# A nanobody against tetracenomycin F2 cyclase, edit by edit

The target is tetracenomycin F2 cyclase: MDRSLIVAKVVPTAEDRVAEIFAESDATELPGLVGVRHRSLYRLHDLYVHLLETEAPAQGAVEEARGHPEFVRVSERLRPYISPYLPTWRSPRDAMAHCFYRYDAPGRQSHRYDALGRQS

The starting binder is a nanobody of 117 residues: QLQLVESGGGLVQAGGSLRLSCTASGSTEAMGWFRQGPGKEREFVAYILVLIGYIDYADSVKGRFTISRDNAKNTLYLQMNSLKSEDTAVYYCAAKPAKVRNSKTVWGKGTRVTVSS

Computed backbone of the complex, before any changes:
Amino acid sequence: MDRSLIVAKVVPTAEDRVAEIFAESDATELPGLVGVRHRSLYRLHDLYVHLLETEAPAQGAVEEARGHPEFVRVSERLRPYISPYLPTWRSPRDAMAHCFYRYDAPGRQSHRYDALGRQS
Amino acid sequence: QLQLVESGGGLVQAGGSLRLSCTASGSTEAMGWFRQGPGKEREFVAYILVLIGYIDYADSVKGRFTISRDNAKNTLYLQMNSLKSEDTAVYYCAAKPAKVRNSKTVWGKGTRVTVSS
């Protein structure tokens, strides 16, 4: 499973509209095509953070899906509300945060469960 | 409960100017304007981050519209200059309440702007 953070600006008062657009898109075949296992959206002031977990690296999966009609549709519907963090950004790749540290807690067989009750 | 009251809408000739106001009943962290034209989806116009004063605009209104705020009165303004027929819409004030985590956006009832050509 691959974890990505997509960083951008969001119109602060459009959170509900952005959530609605994603909810509608997530009800289509698109999440399955990309391999999405988790999506959550965060705002701090006008800073937008999109946490995406996929079965394969997101850059490759997103690039394969870019031509899909629903991908085009969701992108166009988001365009009024989500904008590049830097004006020089040209592609989704530019918006992906660089992971520079990671800690995964050591697991013990008898004590290791995630929030879904899965033993890891 | 945060409430928003808009005013200042009306009929104006193309090229003219109009100023909209929105008064909030309580503290906000962000405020902004949206509009909905006939047969169109609601679209973003402008916002302000109240604490630090950062402002951004939709591309379609940059250079023509100016957002500002009177902090003492909890009042947001939208100065609309060089109006075009495409600016005809119901304009809605929107806000995020201050110090309320995961709050929903609060909306005003809207004020109608009609730009005649």

The site centres on a target loop, V10 to A14, which leads into a helix carrying E15, D16 and R17. Nearby, the target presents K9 and R43 on strands, and H45, D46 and Y81 on other loops. Numbering runs sequentially along each chain and follows no antibody scheme.

Every complex here is a model, and every outcome is computed rather than measured. Each mutant is made from the current lead, the best design so far, and compared with it.

## The central loop and its charged neighbours

Would K96F bind the target better or worse than the starting design? Worse, by prediction. The binder's K96 lies against target P12, T13 and R43 and forms a salt bridge with E15. Phenylalanine avoids placing a positive charge near R43, but it cannot form the bridge, and the mutant has no reliable modelled pose. The attraction to E15 seems to outweigh any repulsion.

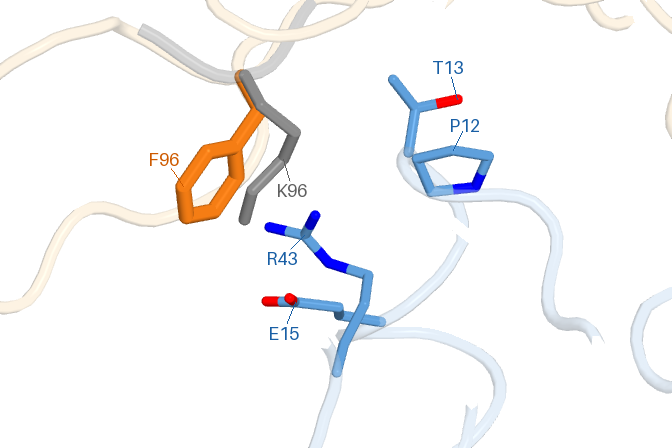
K96F near target P12, T13, E15 and R43, with the old side chain gray, the new one orange and the target's residues blue. Throughout, dashed lines are the polar contacts of just the one model drawn; some don't hold up in repeat predictions, and the text doesn't count them.

True or false: D56Q/K96S would boost affinity? False; predicted affinity goes down. The binder's D56 pairs with target K9, as its K96 does with E15. Both replacements are polar but uncharged, and the model cannot place the mutant with confidence. Losing the salt bridges is a likely cause, though the cost of each is unknown.

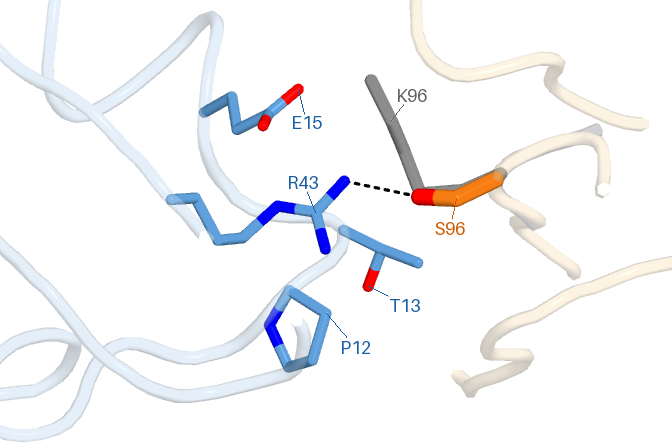
K96S beside target P12, T13, E15 and R43.

What is the verdict on Y47D/T105D? Unfavourable, with weaker binding expected. The binder's Y47 rests on target V11, P12 and D46 and hydrogen-bonds to D46, while its T105 hydrogen-bonds to the backbone of target T13. No dependable pose emerges. The edits remove an aromatic surface and add negative charges where target D46 and D16 could repel them.

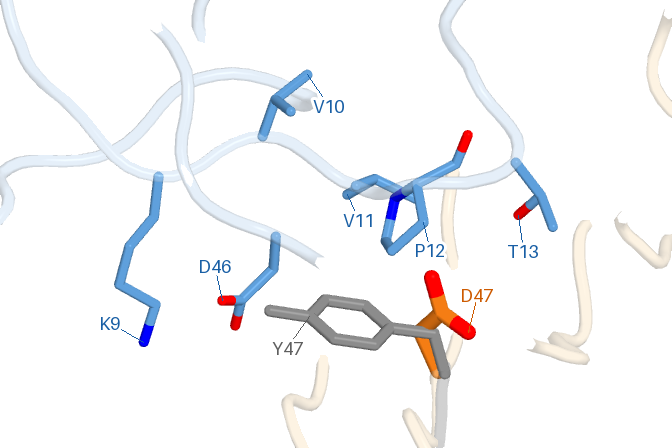
Y47D laid onto the earlier design's pose, with target V11, P12 and D46.

Should A94V/K96E go into an affinity-maturation round? No; it is predicted to undermine binding. The binder's small A94 sits against target T13, where valine may crowd the loop, and glutamate at 96 would face the like charge of target E15. With no trustworthy pose, neither explanation can be singled out. The starting design remains the current lead.

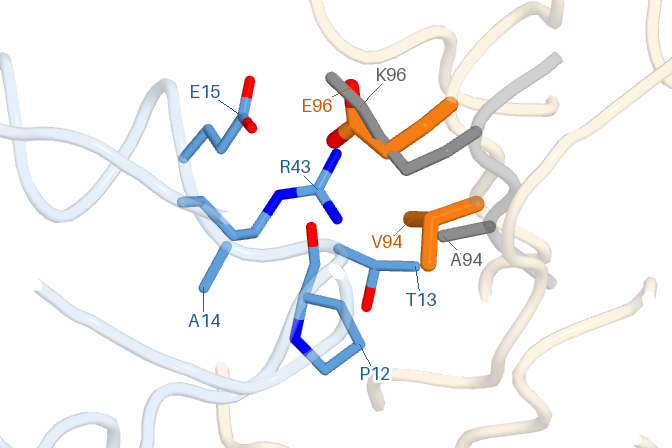
A94V/K96E with target P12, T13, A14, E15 and R43.

## The start of the helix and the H45–D46 loop

Would I52Y/T105I bind better or worse than the current lead? Better, in the computed ranking. The binder's I52 has no lasting contact, whereas Y52 reaches target H45. Isoleucine at 105 gives up threonine's hydrogen bond to target T13, but lies along T13, E15 and D16 and keeps the backbone hydrogen bond to D16. Meanwhile, binder K96 leaves target P12. Broader packing at either edited position could explain the gain, and both edits are carried forward.

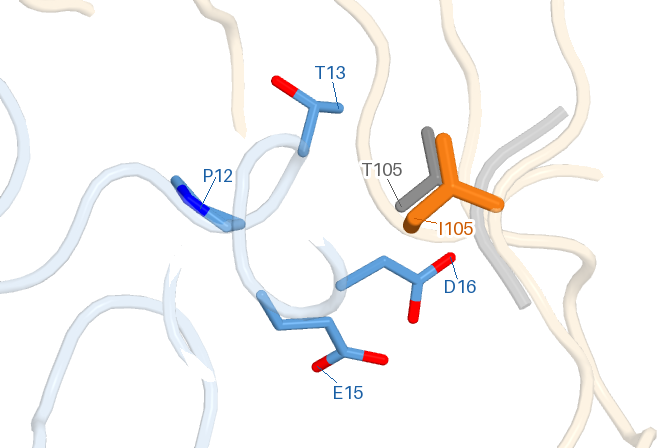
T105I against target P12, T13, E15 and D16.

True or false: Y47K would raise affinity? False; computed affinity falls sharply, and the mutant finds no convincing pose. Lysine might in principle pair with target D46, but a flexible, charged chain is probably a poor substitute for a ring covering the nonpolar V11 and P12.

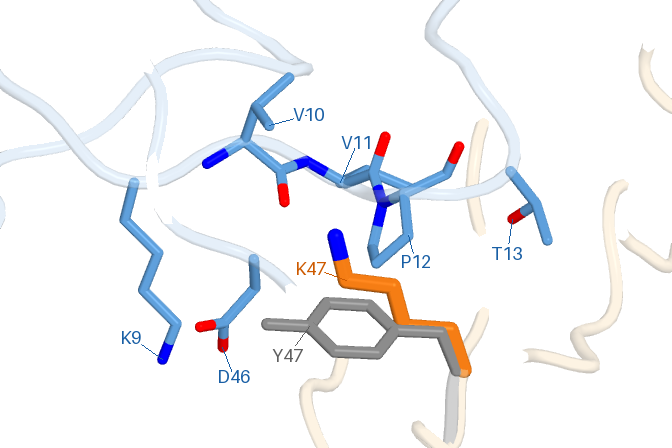
Y47K overlaid on the earlier design's pose, near target K9, V11, P12 and D46.

How does Y52H/D56Y fare? Unfavourably, with far weaker predicted binding. The edits shrink the binder ring that meets target H45 and remove the acid that pairs with target K9. The resulting pose is too uncertain to show new contacts, so either change, or both, could be responsible.

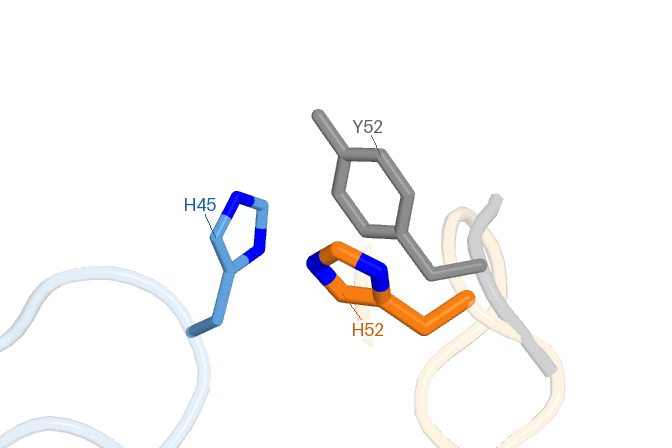
Y52H beside target H45.

Does D56Y/I105T belong in a maturation round? No; modelled binding weakens. The binder's Y56 still touches target K9, but without a salt bridge. T105 recovers its hydrogen bond to target T13 while losing the packing along E15 and D16, and binder K96 settles back onto P12 and T13. The restored contacts apparently do not make up for those lost.

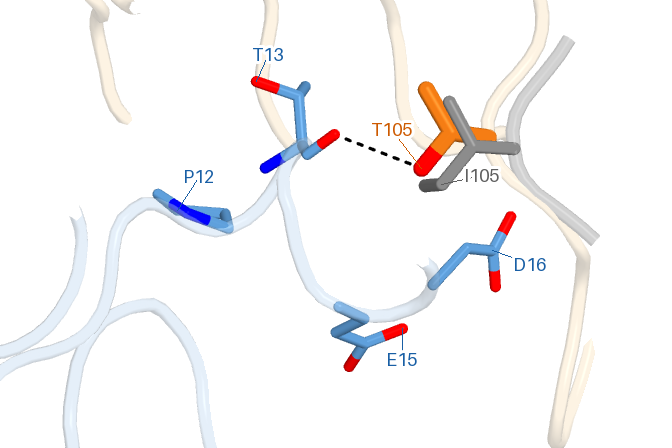
I105T with target P12, T13, E15 and D16.

## Around P12 and E15

Would Y47F/K96D bind better or worse than the current lead? Far worse, according to the prediction, and with no reliable pose. Phenylalanine keeps the ring at binder position 47 but lacks the hydroxyl for bonding to target D46. Aspartate at 96 replaces the partner of target E15 with a like charge. Since edits at 96 can hurt alone, this mutant cannot show how much the hydroxyl matters.

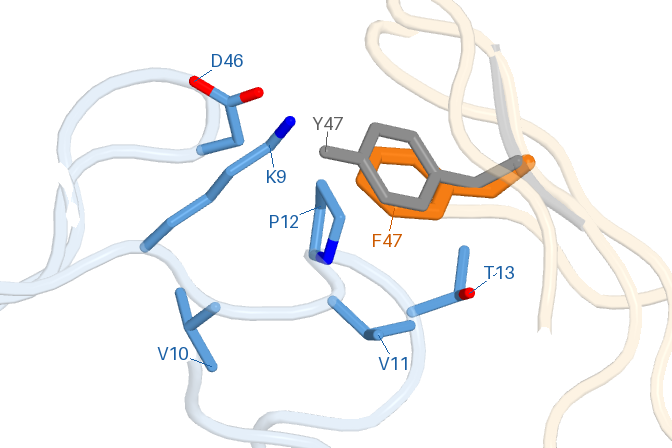
Y47F placed on the earlier design's pose, with target V11, P12 and D46.

True or false: K96H would strengthen binding? False; expected affinity drops steeply, and the binder's placement becomes uncertain. Histidine is shorter than lysine and mostly uncharged at neutral pH, so it is unlikely to sustain the salt bridge to target E15. Phenylalanine, serine, glutamate and aspartate at this position also lack a long, positive side chain.

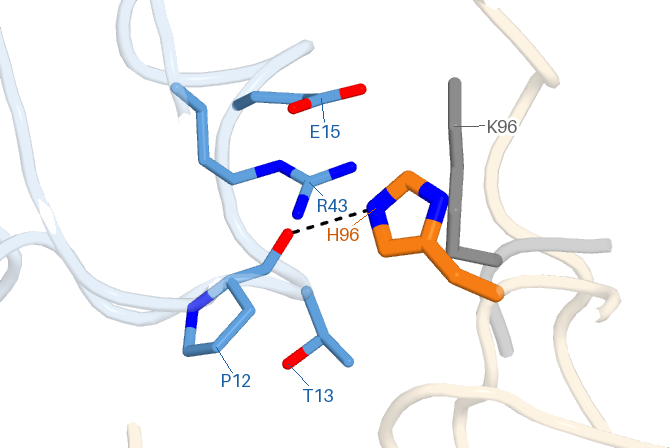
K96H near target P12, T13, E15 and R43.

What is the verdict on Y47I? Unfavourable: predicted binding is much weaker, with no well-defined pose. Isoleucine is nonpolar, like target V11 and P12, but offers neither tyrosine's flat face nor its hydrogen bond to D46. Together with Y47K, this suggests that neither hydrophobicity nor a complementary charge is enough here.

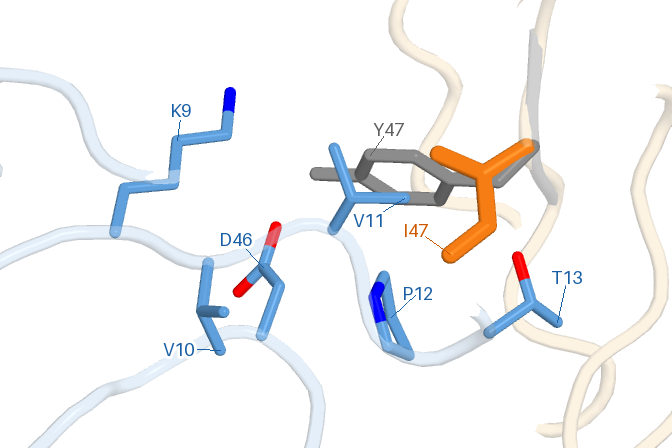
Y47I superimposed on the earlier design's pose, beside target V11, P12 and D46.

## The rim beside H45 and D46

Should Y52L/I55T go into a maturation round? Yes; it is predicted to boost binding, and both edits join the current lead. The binder's L52 rests on target H45 as Y52 does, so that contact needs no aromatic ring. Neither isoleucine nor threonine at 55 touches the target consistently. The contacts do not explain the gain or reveal which edit supplies it.

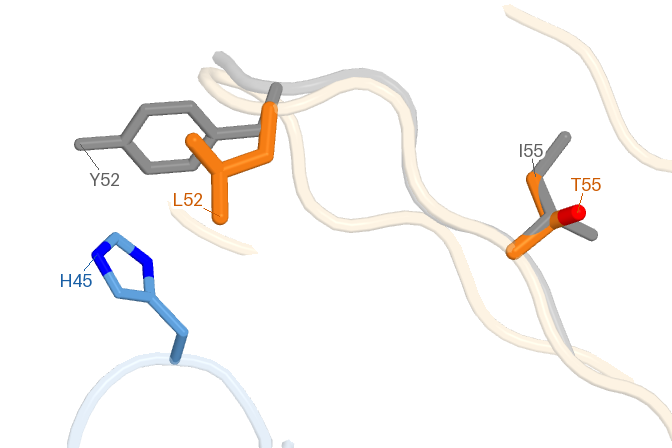
Y52L/I55T with target H45.

Would Y54T bind better or worse than the current lead? Better in the model, so the edit is kept. The binder's Y54 has no stable contact, and T54 only grazes target D46. So faint a touch hardly accounts for the result, although a smaller side chain may let this binder loop sit more comfortably.

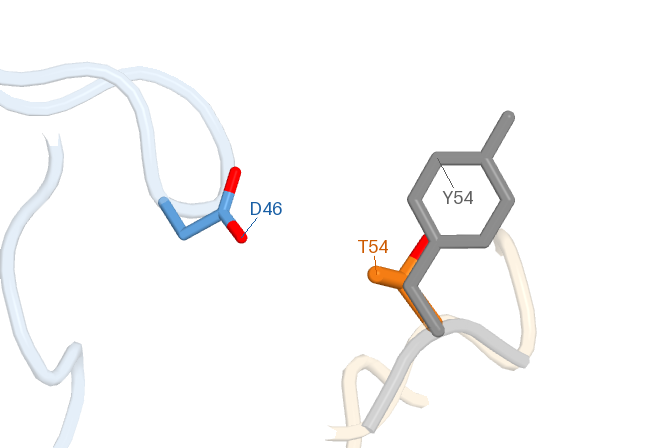
Y54T beside target D46.

## The K9 strand and the E15–D16 edge

True or false: D56Y/I105T would boost affinity in this new background? False; predicted affinity goes down again. The binder's Y56 trades the salt bridge with target K9 for a hydrogen bond to S83. T105 bonds to the backbone of target T13 but no longer covers E15 and D16. Elsewhere, binder F34 gains contact with V11 and K96 with P12 and T13, while L49 loses P12. The lost charge pair, the reduced packing or both probably outweigh the gains.

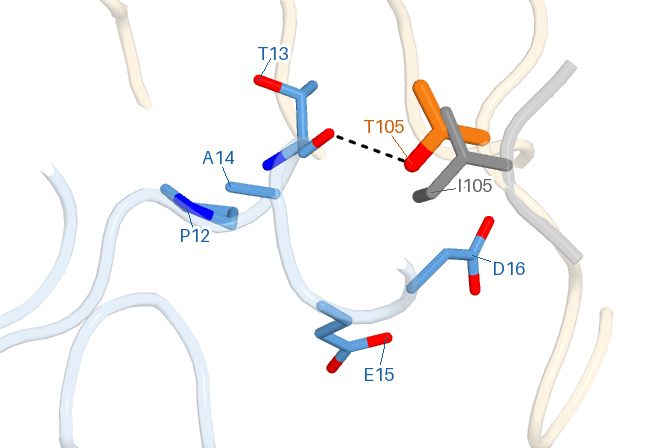
I105T among target P12, T13, A14, E15 and D16.

How does I105H fare? Unfavourably, with far weaker computed binding. The binder's H105 touches target T13 and hydrogen-bonds to its backbone, but loses the packing on E15 and D16 and the backbone bond to D16. Binder K96 and K104 also stop lying against target E15 and D16, respectively. The ring seems to unsettle this whole edge, and a bond to T13 does not compensate.

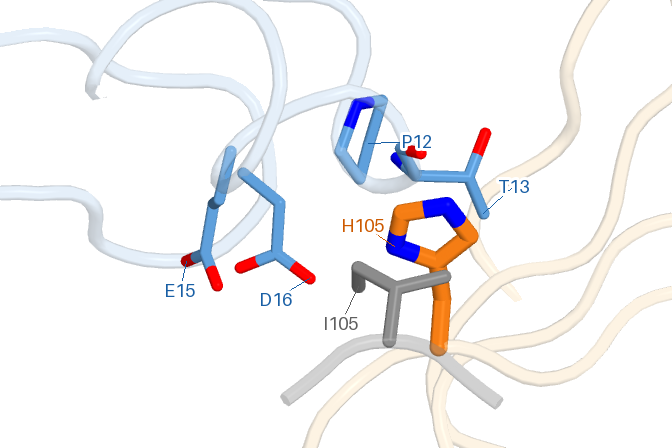
I105H against target P12, T13, E15 and D16.

Is D56P/S103R worth taking into a maturation round? No; it is expected to undermine binding severely, and the current lead stands. Proline removes the binder's charge opposite target K9 and may distort the backbone. Binder S103 only brushes target E15, and although arginine could pair with that acid, no credible pose supports the idea. The effects of the two edits cannot be separated.

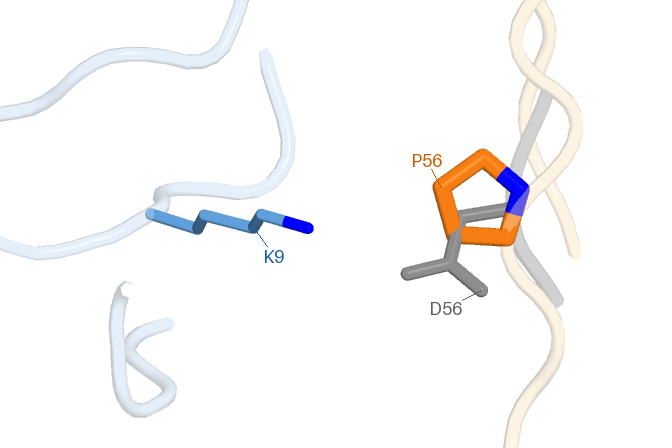
D56P beside target K9.

## The interface as a whole

The best design overall carries I52L/Y54T/I55T/T105I: QLQLVESGGGLVQAGGSLRLSCTASGSTEAMGWFRQGPGKEREFVAYILVLLGTTDYADSVKGRFTISRDNAKNTLYLQMNSLKSEDTAVYYCAAKPAKVRNSKIVWGKGTRVTVSS

Its predicted binding is far better than that of the start, and its modelled interface is moderately confident.

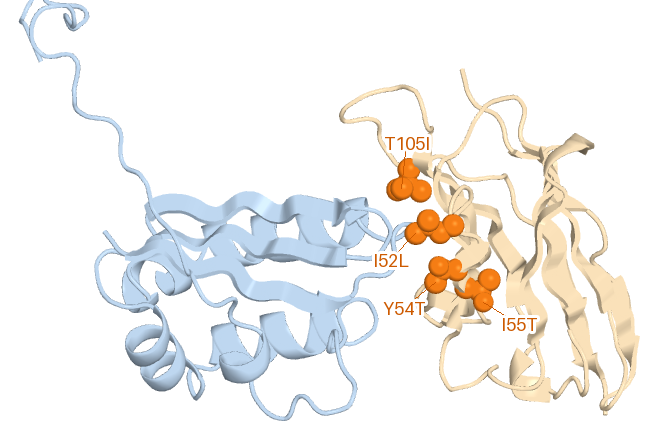
The whole final complex, with the target pale blue, the binder pale orange and the side chains that differ from the start as orange spheres.

The predictions favour a binder that covers the target's central loop with mostly nonpolar side chains. Binder Y47 spans V11 and P12 while bonding to D46, supported by A30 and L49 on P12, F34 and A94 on T13, and F44 on V11 and Y81. Around this core, binder K96 pairs with target E15, D56 with K9 and E29 with R43. Single edits support tyrosine at 47 and lysine at 96. The case for aspartate at 56 rests on paired edits, and E29 is untested.

At the edges, the favoured design places isoleucine at 105 along target T13, E15 and D16, leucine at 52 against H45, and threonines at 54 and 55, though the edits at 52 and 55 are never isolated. The predictions argue against removing the ring at 47, neutralising or reversing the charge at 96, giving up the acid at 56, or trading the packing at 105 for a polar side chain's hydrogen bond.